Interviewer: This site mixes greasy side chains with amides and acids, spread across helices, strands and loops. How does a small binder cover the former without stranding the latter away from water? The target is a putative restriction endonuclease domain-containing protein from Pleurocapsales.

Its sequence, possibly a single domain, is: MIETINIKALANSITDEQFEQLCAQNRDTKFELTSQGELIVMSPTGSESGRQNGDLFGQIWYWNRQTKLGIVFDSSTGFTFPNDAKRSPDVSWIKKSRWDELTTKQKRKFAPIAPDFVIELLSPNERLSDVQSKMTEYQACGVKLGWLIYPDEKRVEIYRVGRETEVLLEPKNLSGEDLMPKLTVDLQEIF

The starting 65-residue minibinder is: RMSIEELKDILMDLFEILFDRFGMTSEQARRFARSIFKIFMGDEYDDEELEKLFDEALEEVLRRR

Modelled complex:
């Protein structure tokens, strides 16, 4: 279940430290913060979605281990986006040069950076329109390549900066394109 | 500083959401509420006062169900 909780009555603004404390004190709960300061609360993902996410992460991770072109992050990782939203994509990748520009303190928090690449895996308890809105937000924040993967319909939406969304039905694999050279993600275990 | 009555109203609304939408137990909901209030209220209220408020709000929400 995903719910938006308005905490304005308790606090007019939320510091990064306060948000991080909330996350640390409730490790069984995933939190996001919209650009408008709305707290989004989500329960843990189900085991099927978790298995699919692990498979996607593992393929990106293996490719990155070989190429060393960036850093791969799992679904427990959050980022502060340029629009002040705090989001935790299911899989994220950041070019090494951009990651290396961050300070040690920034790397230990919700890093103030939009990833270069994200995956959102739609689970049965999520509304497609909500995740599509999030993907559009990522694109507007400078995420160069994004995949919305909808296993129940064997459907992928590809988000690219400056381009209209491409919809693929029953694709066998996905390409990292120029951004992630030689990355090919096999969807056989996802669909 | 928010009045005790205002805090109770907010807390009751929060408990309703946690029960109805998240299916939390009373114990889970209490821990979550404690996290929210401690983090965002900055210890403006005594811990015993807050725990008493949690008890009162929780009892009233459960009575209505």
């Amino acid at each position: 279940m995903i719910e938006t909780i308005n905490i304005k009555a308790l606090a007019n603004s939320i510091t990064d430290e306060q948000f991080e404390q909330l996350c640390a004190q409730n490790r069984d709960t995933k939190f996001e913060l919209t650009s408008q300061g709305e707290l989004i609360v989500m329960s843990p993902t189900g085991s099927e979605s978790g298995r699919q996410n692990g498979d996607l992460f593992g393929q990106i991770w293996y490719w990155n281990r070989q190429t060393k072109l960036g850093i791969v992050f799992d679904s427990s990782t959050g980022f502060t986006f340029p629009n002040d939203a705090k989001r935790s994509p299911d899989v994220s990748w950041i070019k090494k040069s951009r990651w290396d520009e961050l300070t040690t303190k920034q790397k230990r928090k919700f890093a103030p950076i939009a990833p270069d690449f994200v995956i959102e895996l739609l689970s049965p308890n999520e509304r497609l329109s909500d995740v599509q809105s999030k993907m559009t937000e990522y694109q507007a924040c400078g995420v160069k390549l994004g995949w919305l993967i909808y296993p129940d319909e064997k459907r992928v939406e590809i988000y690219r900066v400056g381009r209209e969304t491409e919809v693929l039905l029953e694709p066998k694999n996905l390409s990292g394109e120029d951004l992630m050279p030689k990355l090919t993600v096999d969807l056989q275990e996802i669909f | 500083r928010m009045s005790i009555e205002e805090l109770k109203d907010i807390l009751m609304d929060l408990f309703e959401i946690l029960f109805d939408r998240f299916g939390m137990t009373s114990e889970q909901a209490r821990r979550f509420a404690r996290s929210i209030f401690k983090i965002f209220m900055g210890d403006e209220y005594d811990d015993e006062e807050l725990e008493k408020l949690f008890d009162e709000a929780l009892e009233e929400v459960l009575r209505r169900r």

Designer: The binder approaches with two helices, and each step alters the best design so far, the current lead. Every structure, gain, loss and tie here is a computational estimate, not a measurement.

Interviewer: We begin with S35Q+I39S in helix 2. S35 hydrogen-bonds to target N26, and I39 rests against target Q18, Q21 and L22. Is this variant predicted to be the better binder?

Designer: No, it is predicted to be far worse, with no reliable placement on the target. Serine may sacrifice useful nonpolar surface, or glutamine may be too long, but the pair doesn't separate those effects.

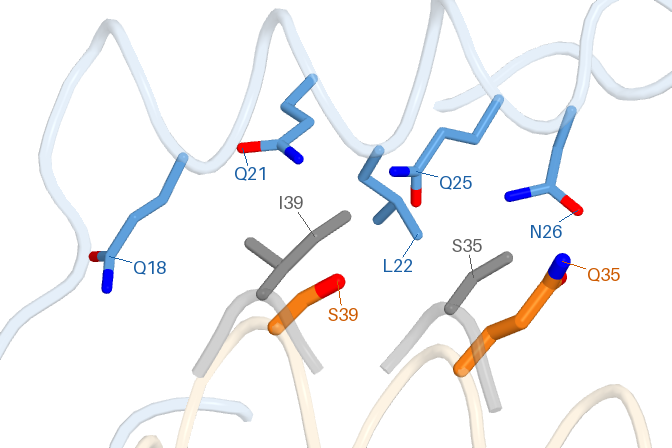
S35Q+I39S near target Q18, Q21, L22, Q25 and N26, with old side chains gray, new ones orange and target residues blue. Each close-up shows one of several predicted models, with close polar atoms joined by dashes; the discussion ignores those that don't recur across predictions.

Interviewer: Binder M24 sits in a loop with no consistent target contact. True or false: M24L would favor binding.

Designer: False; it is predicted to disfavor binding, and the complex becomes uncertain. The contacts don't explain why.

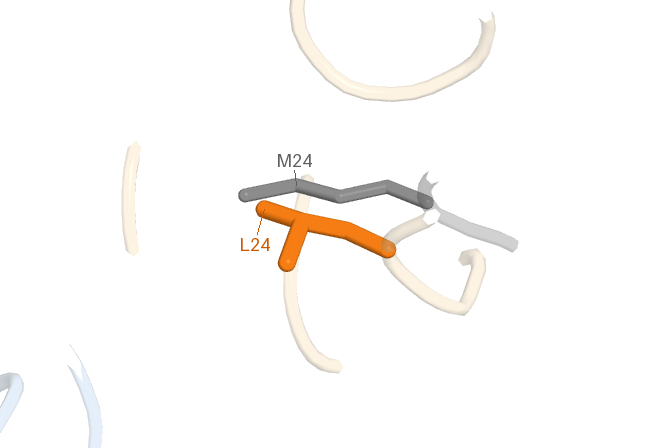
M24L, with no target residue close enough to draw.

Interviewer: F37P replaces a helix 2 ring that touches target L10. Is my colleague right that it would bind more poorly?

Designer: Yes, the prediction is worse, with no clear binding arrangement. Proline removes the ring and lacks the backbone hydrogen a helix needs, so it may also distort helix 2.

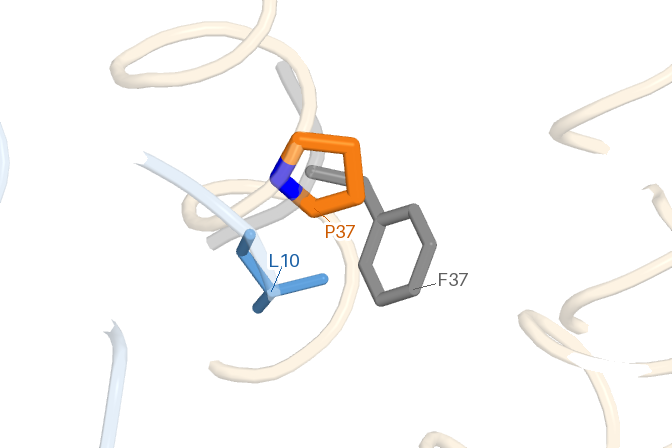
F37P beside target L10.

Interviewer: I39Y puts tyrosine where isoleucine meets target Q18, Q21 and L22. Is that predicted to bind better?

Designer: No, far worse, and the model finds no dependable fit. The ring may be too bulky for the space against the target's helix.

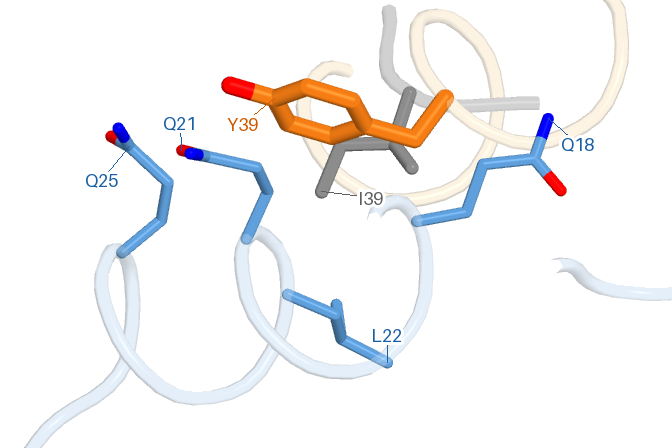
I39Y beside target Q18, Q21, L22 and Q25.

Interviewer: F32, in helix 2, lies against target I5 and F31. True or false: F32V would favor binding.

Designer: True in the prediction, so F32V becomes the current lead. Valine keeps contact with target F31 and gives up I5, while binder I17 now reaches target E3. A smaller side chain may let the helices settle more comfortably.

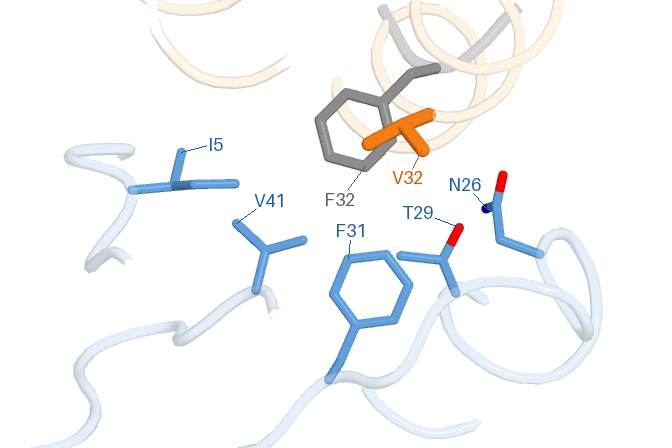
F32V among target I5, N26, T29, F31 and V41.

Interviewer: Next is F37V+F40Y. F37 touches target L10, and F40, also in helix 2, nestles among target I7, A11, I14 and Q18. My colleague expects poorer binding than the current lead. Do you?

Designer: Yes, the computed result is far worse, without a trustworthy arrangement. Valine may cover target L10 less well, and tyrosine may bury an unsatisfied hydroxyl. Either could be responsible.

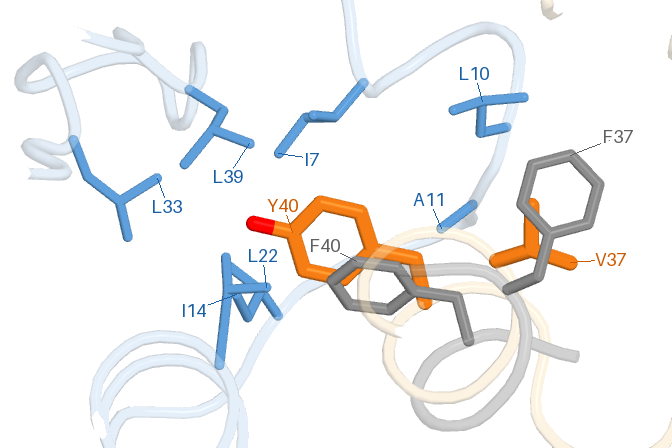
F37V+F40Y near target I7, L10, A11, I14, L22, L33 and L39.

Interviewer: I36, in helix 2, only grazes target I5, I7, L10 and L22. Is I36N predicted to improve matters?

Designer: No, it comes out far worse, and its placement is unclear. Those neighbours are all hydrophobic, so an amide probably loses water there without finding partners. Light contact doesn't make a position free to change.

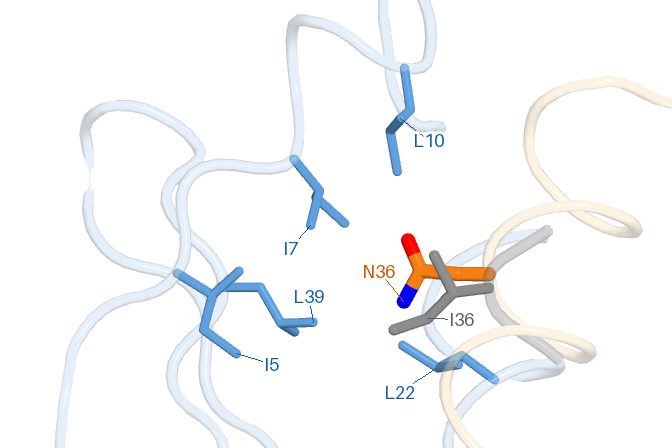
I36N among target I5, I7, L10, L22 and L39.

Interviewer: R31, in helix 2, forms a salt bridge with target D28. True or false: R31T would strengthen binding.

Designer: False; predicted binding is much weaker. Threonine merely brushes target N26. Being short and neutral, it cannot replace the charge pair, which probably contributes to the loss.

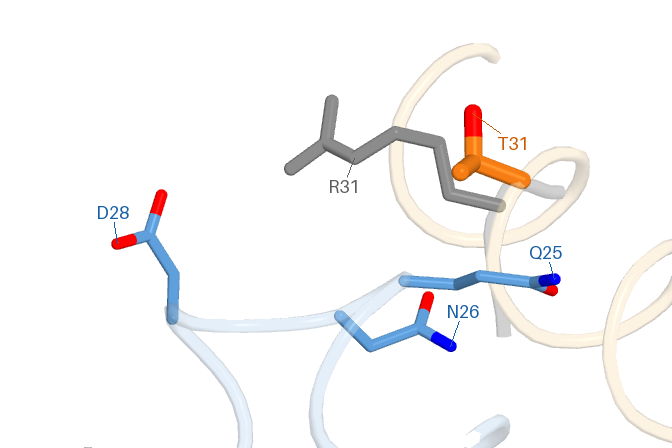
R31T near target Q25, N26 and D28.

Interviewer: R31K+I39L alters both that bridge partner and the isoleucine against target Q18, Q21 and L22. My colleague thinks it would bind more poorly. What is your opinion?

Designer: The prediction agrees: far worse, with no settled complex. Charge and greasiness are preserved, so reach or branching may matter, though I can't say at which position.

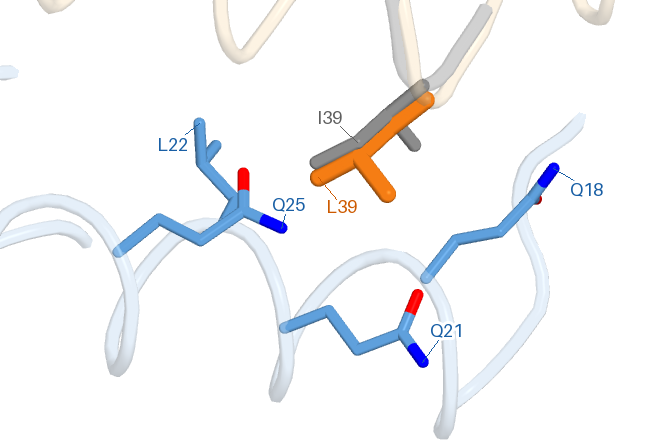
I39L beside target Q18, Q21, L22 and Q25.

Interviewer: In helix 1, L14 contacts target I5. Is L14Y predicted to be the better binder?

Designer: Yes, and it joins F32V in the current lead. Tyrosine lies against target I5, N6 and L10 and hydrogen-bonds to the N6 backbone. Binder I17 also gains target I5. The likely advantage is a ring that covers nonpolar surface while offering a hydroxyl to the backbone beside it.

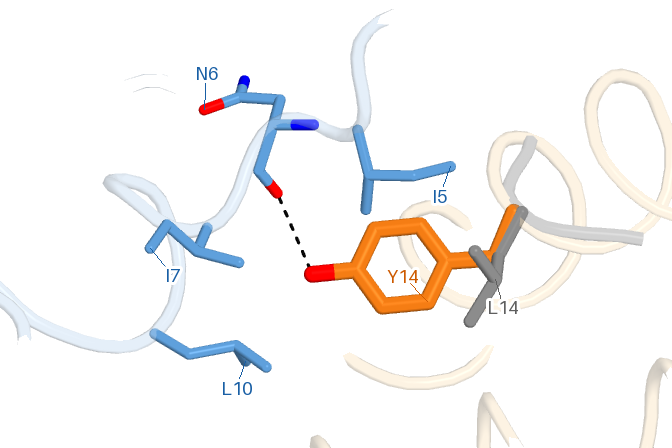
L14Y beside target I5, N6, I7 and L10.

Interviewer: Back to binder F40, among target I7, A11, I14 and Q18. True or false: F40K would favor binding.

Designer: False; modelled binding is worse. Lysine touches target I7, L10 and A11 and hydrogen-bonds to the S13 backbone. Binder I36 gains target I5 and I7, but binder Y14 stops packing against target N6, and binder I17 leaves target I5. The new bond probably can't repay putting a charge in a greasy hollow.

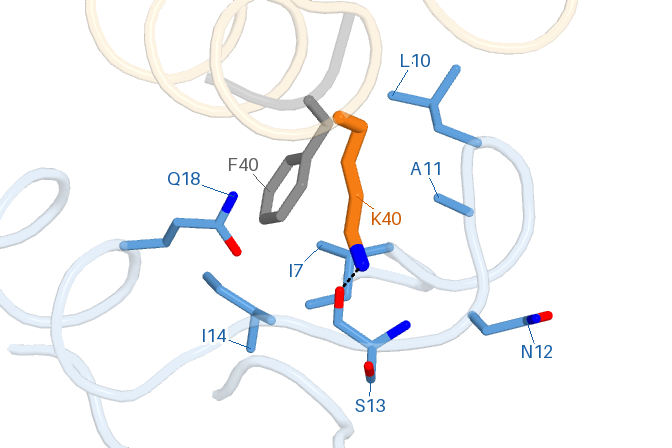
F40K among target I7, L10, A11, S13, I14 and Q18.

Interviewer: The next step is I17M+I36Y. I17, in helix 1, meets target E3 and I5, while I36 skims target I5, I7, L10, L22 and L39. Is my colleague right to expect weaker binding?

Designer: Yes, much weaker by prediction, and no convincing docking emerges. Tyrosine may crowd position 36 or, like asparagine, be too polar for it. Methionine's share is unknown.

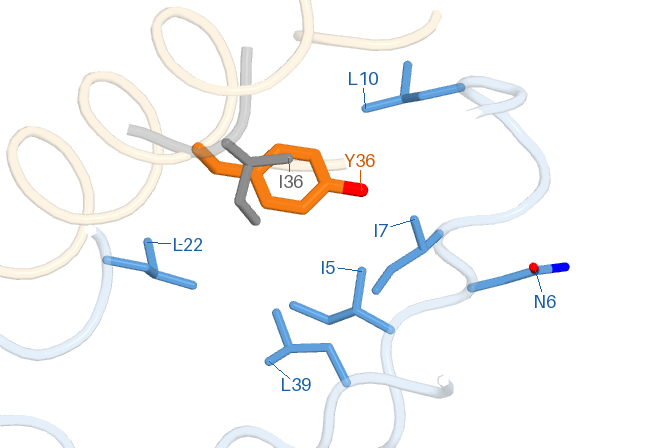
I36Y among target I5, N6, I7, L10, L22 and L39.

Interviewer: L18, in helix 1, sits against target I5 and V41. Is L18Q predicted to bind better?

Designer: No, worse. Glutamine hardly reaches target V41, and binder Y14 loses its packing and hydrogen bond with target N6. Contacts appear elsewhere, including binder M24 with target S43, but leucine seems to help seat helix 1 on the hydrophobic strand residues.

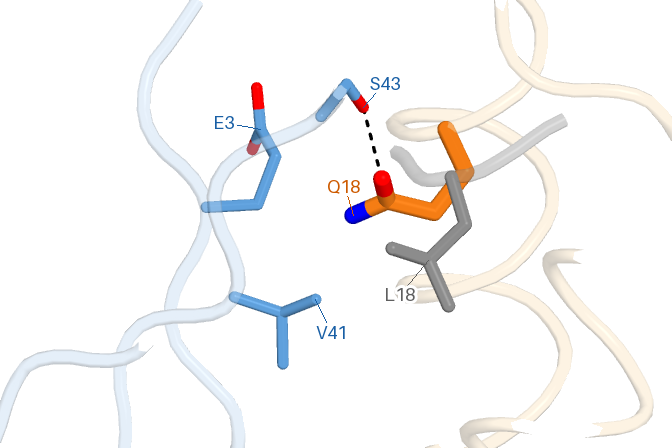
L18Q near target E3, V41 and S43, with the old binder laid onto the new pose.

Interviewer: R31N+F40W changes the bridge to target D28 and the ring among target I7, A11, I14 and Q18. True or false: it would favor binding.

Designer: False; predicted binding is about the same, so the current lead stays. Asparagine only grazes target N26, and binder Q28 loses its hydrogen bond to target D28. Tryptophan keeps the old ring's partners, adds target L22, and hydrogen-bonds to target Q18 and the S13 backbone. That may offset the lost bridge, although neither replacement is seen alone.

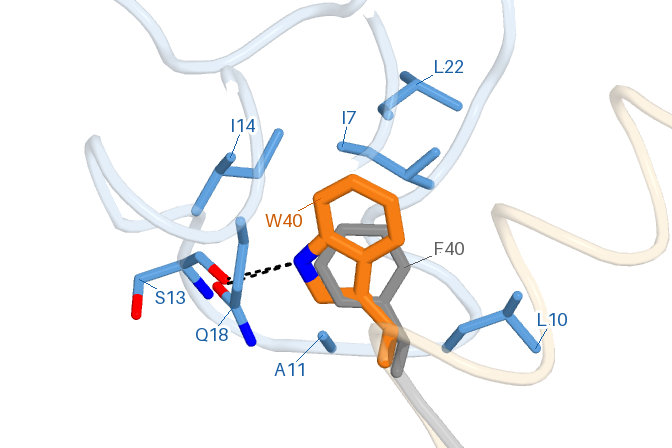
F40W among target I7, A11, S13, I14, Q18 and L22.

Interviewer: Now L18D+F22W, both in helix 1. L18 touches target I5 and V41, and F22 spans target M1, E3, V41, M42 and S43. My colleague expects poorer binding. Do you agree?

Designer: Yes, the predicted loss is large. Tryptophan spreads further along the target and hydrogen-bonds to its E3 backbone, but aspartate makes no lasting contact, and binder Y14 loses target N6 and L10. Given L18Q, I suspect the charge at position 18, without clearing tryptophan.

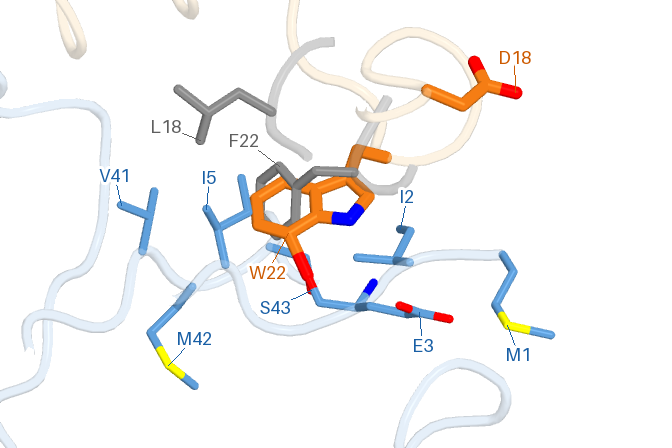
L18D+F22W near target M1, I2, E3, I5, V41, M42 and S43.

Interviewer: M2G+F40Q replaces a loop methionine lying on target A9 and L10, plus the ring among target I7, A11, I14 and Q18. Is this the better predicted binder?

Designer: No, it is worse. Glycine has no stable contact. Glutamine touches target L10 and A11 and hydrogen-bonds to the I7 backbone, but no longer covers I14. As with lysine, a polar group may be a poor trade here, though losing methionine could also cost something.

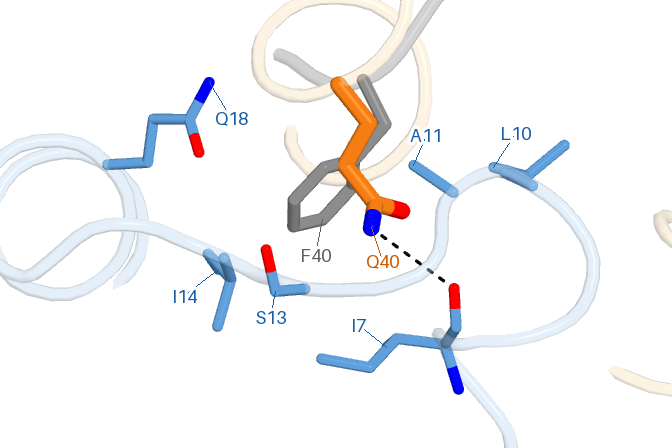
F40Q among target I7, L10, A11, S13, I14 and Q18.

Interviewer: L7, in helix 1, just brushes target L10, and binder I39 still meets target Q18, Q21 and L22. True or false: L7Y+I39A would help binding.

Designer: False; it is expected to hurt badly. Tyrosine settles on target L10, while binder M41 loses that contact. Alanine touches target Q18 and hydrogen-bonds to it through its own backbone, but leaves Q21 and L22. That lost coverage is a plausible cause, though tyrosine may contribute.

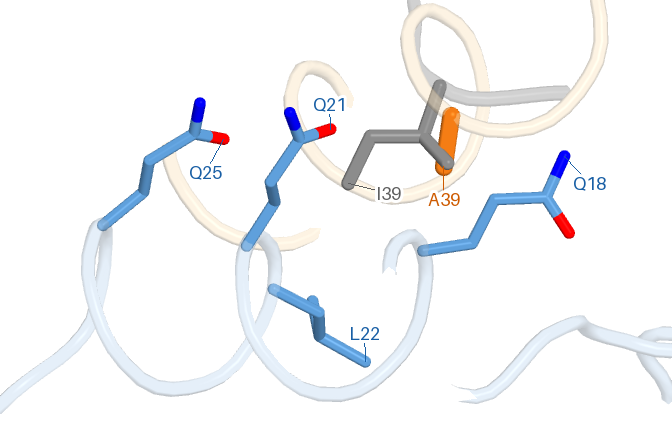
I39A beside target Q18, Q21, L22 and Q25.

Interviewer: F22V+F40L replaces two rings, the first against target M1, E3, V41, M42 and S43, the second against target I7, A11, I14 and Q18. Is my colleague right that it would bind more poorly?

Designer: No, it is predicted to bind more strongly and becomes the current lead. Valine keeps target E3, V41 and S43, and leucine fits against target I7, L10, A11 and I14. Binder R21 gains packing with target E3, and binder I36 with target L22 and L39. Smaller nonpolar groups may let their neighbours close in, but neither replacement can take sole credit.

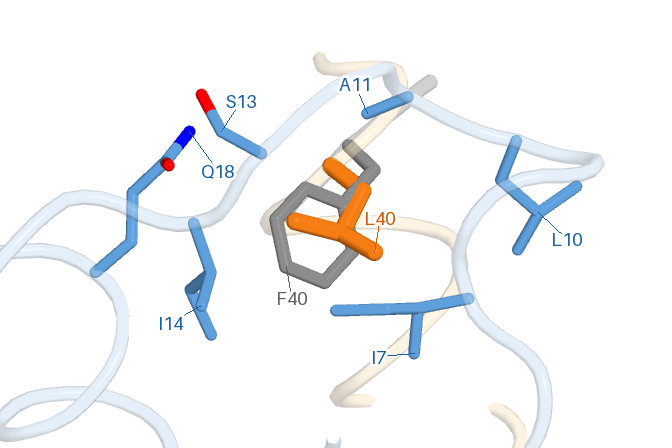
F40L among target I7, L10, A11, S13, I14 and Q18.

Interviewer: Which design comes out best overall?

Designer: The one carrying L14Y+F22V+F32V+F40L. Its predicted binding is far better than the start's, and its interface is confidently modelled.

Its sequence is: RMSIEELKDILMDYFEILFDRVGMTSEQARRVARSIFKILMGDEYDDEELEKLFDEALEEVLRRR

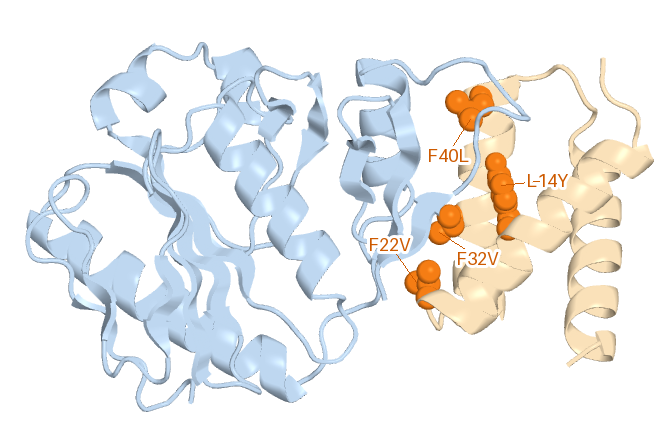
The final complex, with the target pale blue, the binder pale orange and side chains that differ from the start as orange spheres.

Interviewer: So what does this target want from a binder?

Designer: The predictions favor a closely fitted hydrophobic face with a few well-placed polar groups. On helix 1, that means Y14 covering target I5 and L10 while bonding to the N6 backbone, and a nonpolar L18 against target I5 and V41. On helix 2, they favor a compact V32 by target F31, I36 against target L22 and L39, and I39 against target Q18, Q21 and L22. Every variant that changes either isoleucine fares far worse, though most carry a second replacement.

Binder position 40 does best with a nonpolar side chain among target I7, L10, A11 and I14, the favored combination being leucine there and valine at 22. Binder M2, F37 and M41 help cover target L10, while binder R21 and R31 pair with target E3 and D28 respectively.

The predictions argue against polar or charged replacements at binder positions 18, 36 and 40, proline at 37, leucine at 24, and giving up the R31 bridge without compensation. They favor side chains that let their neighbours fit too, since extra bulk or an added hydrogen bond is not enough by itself.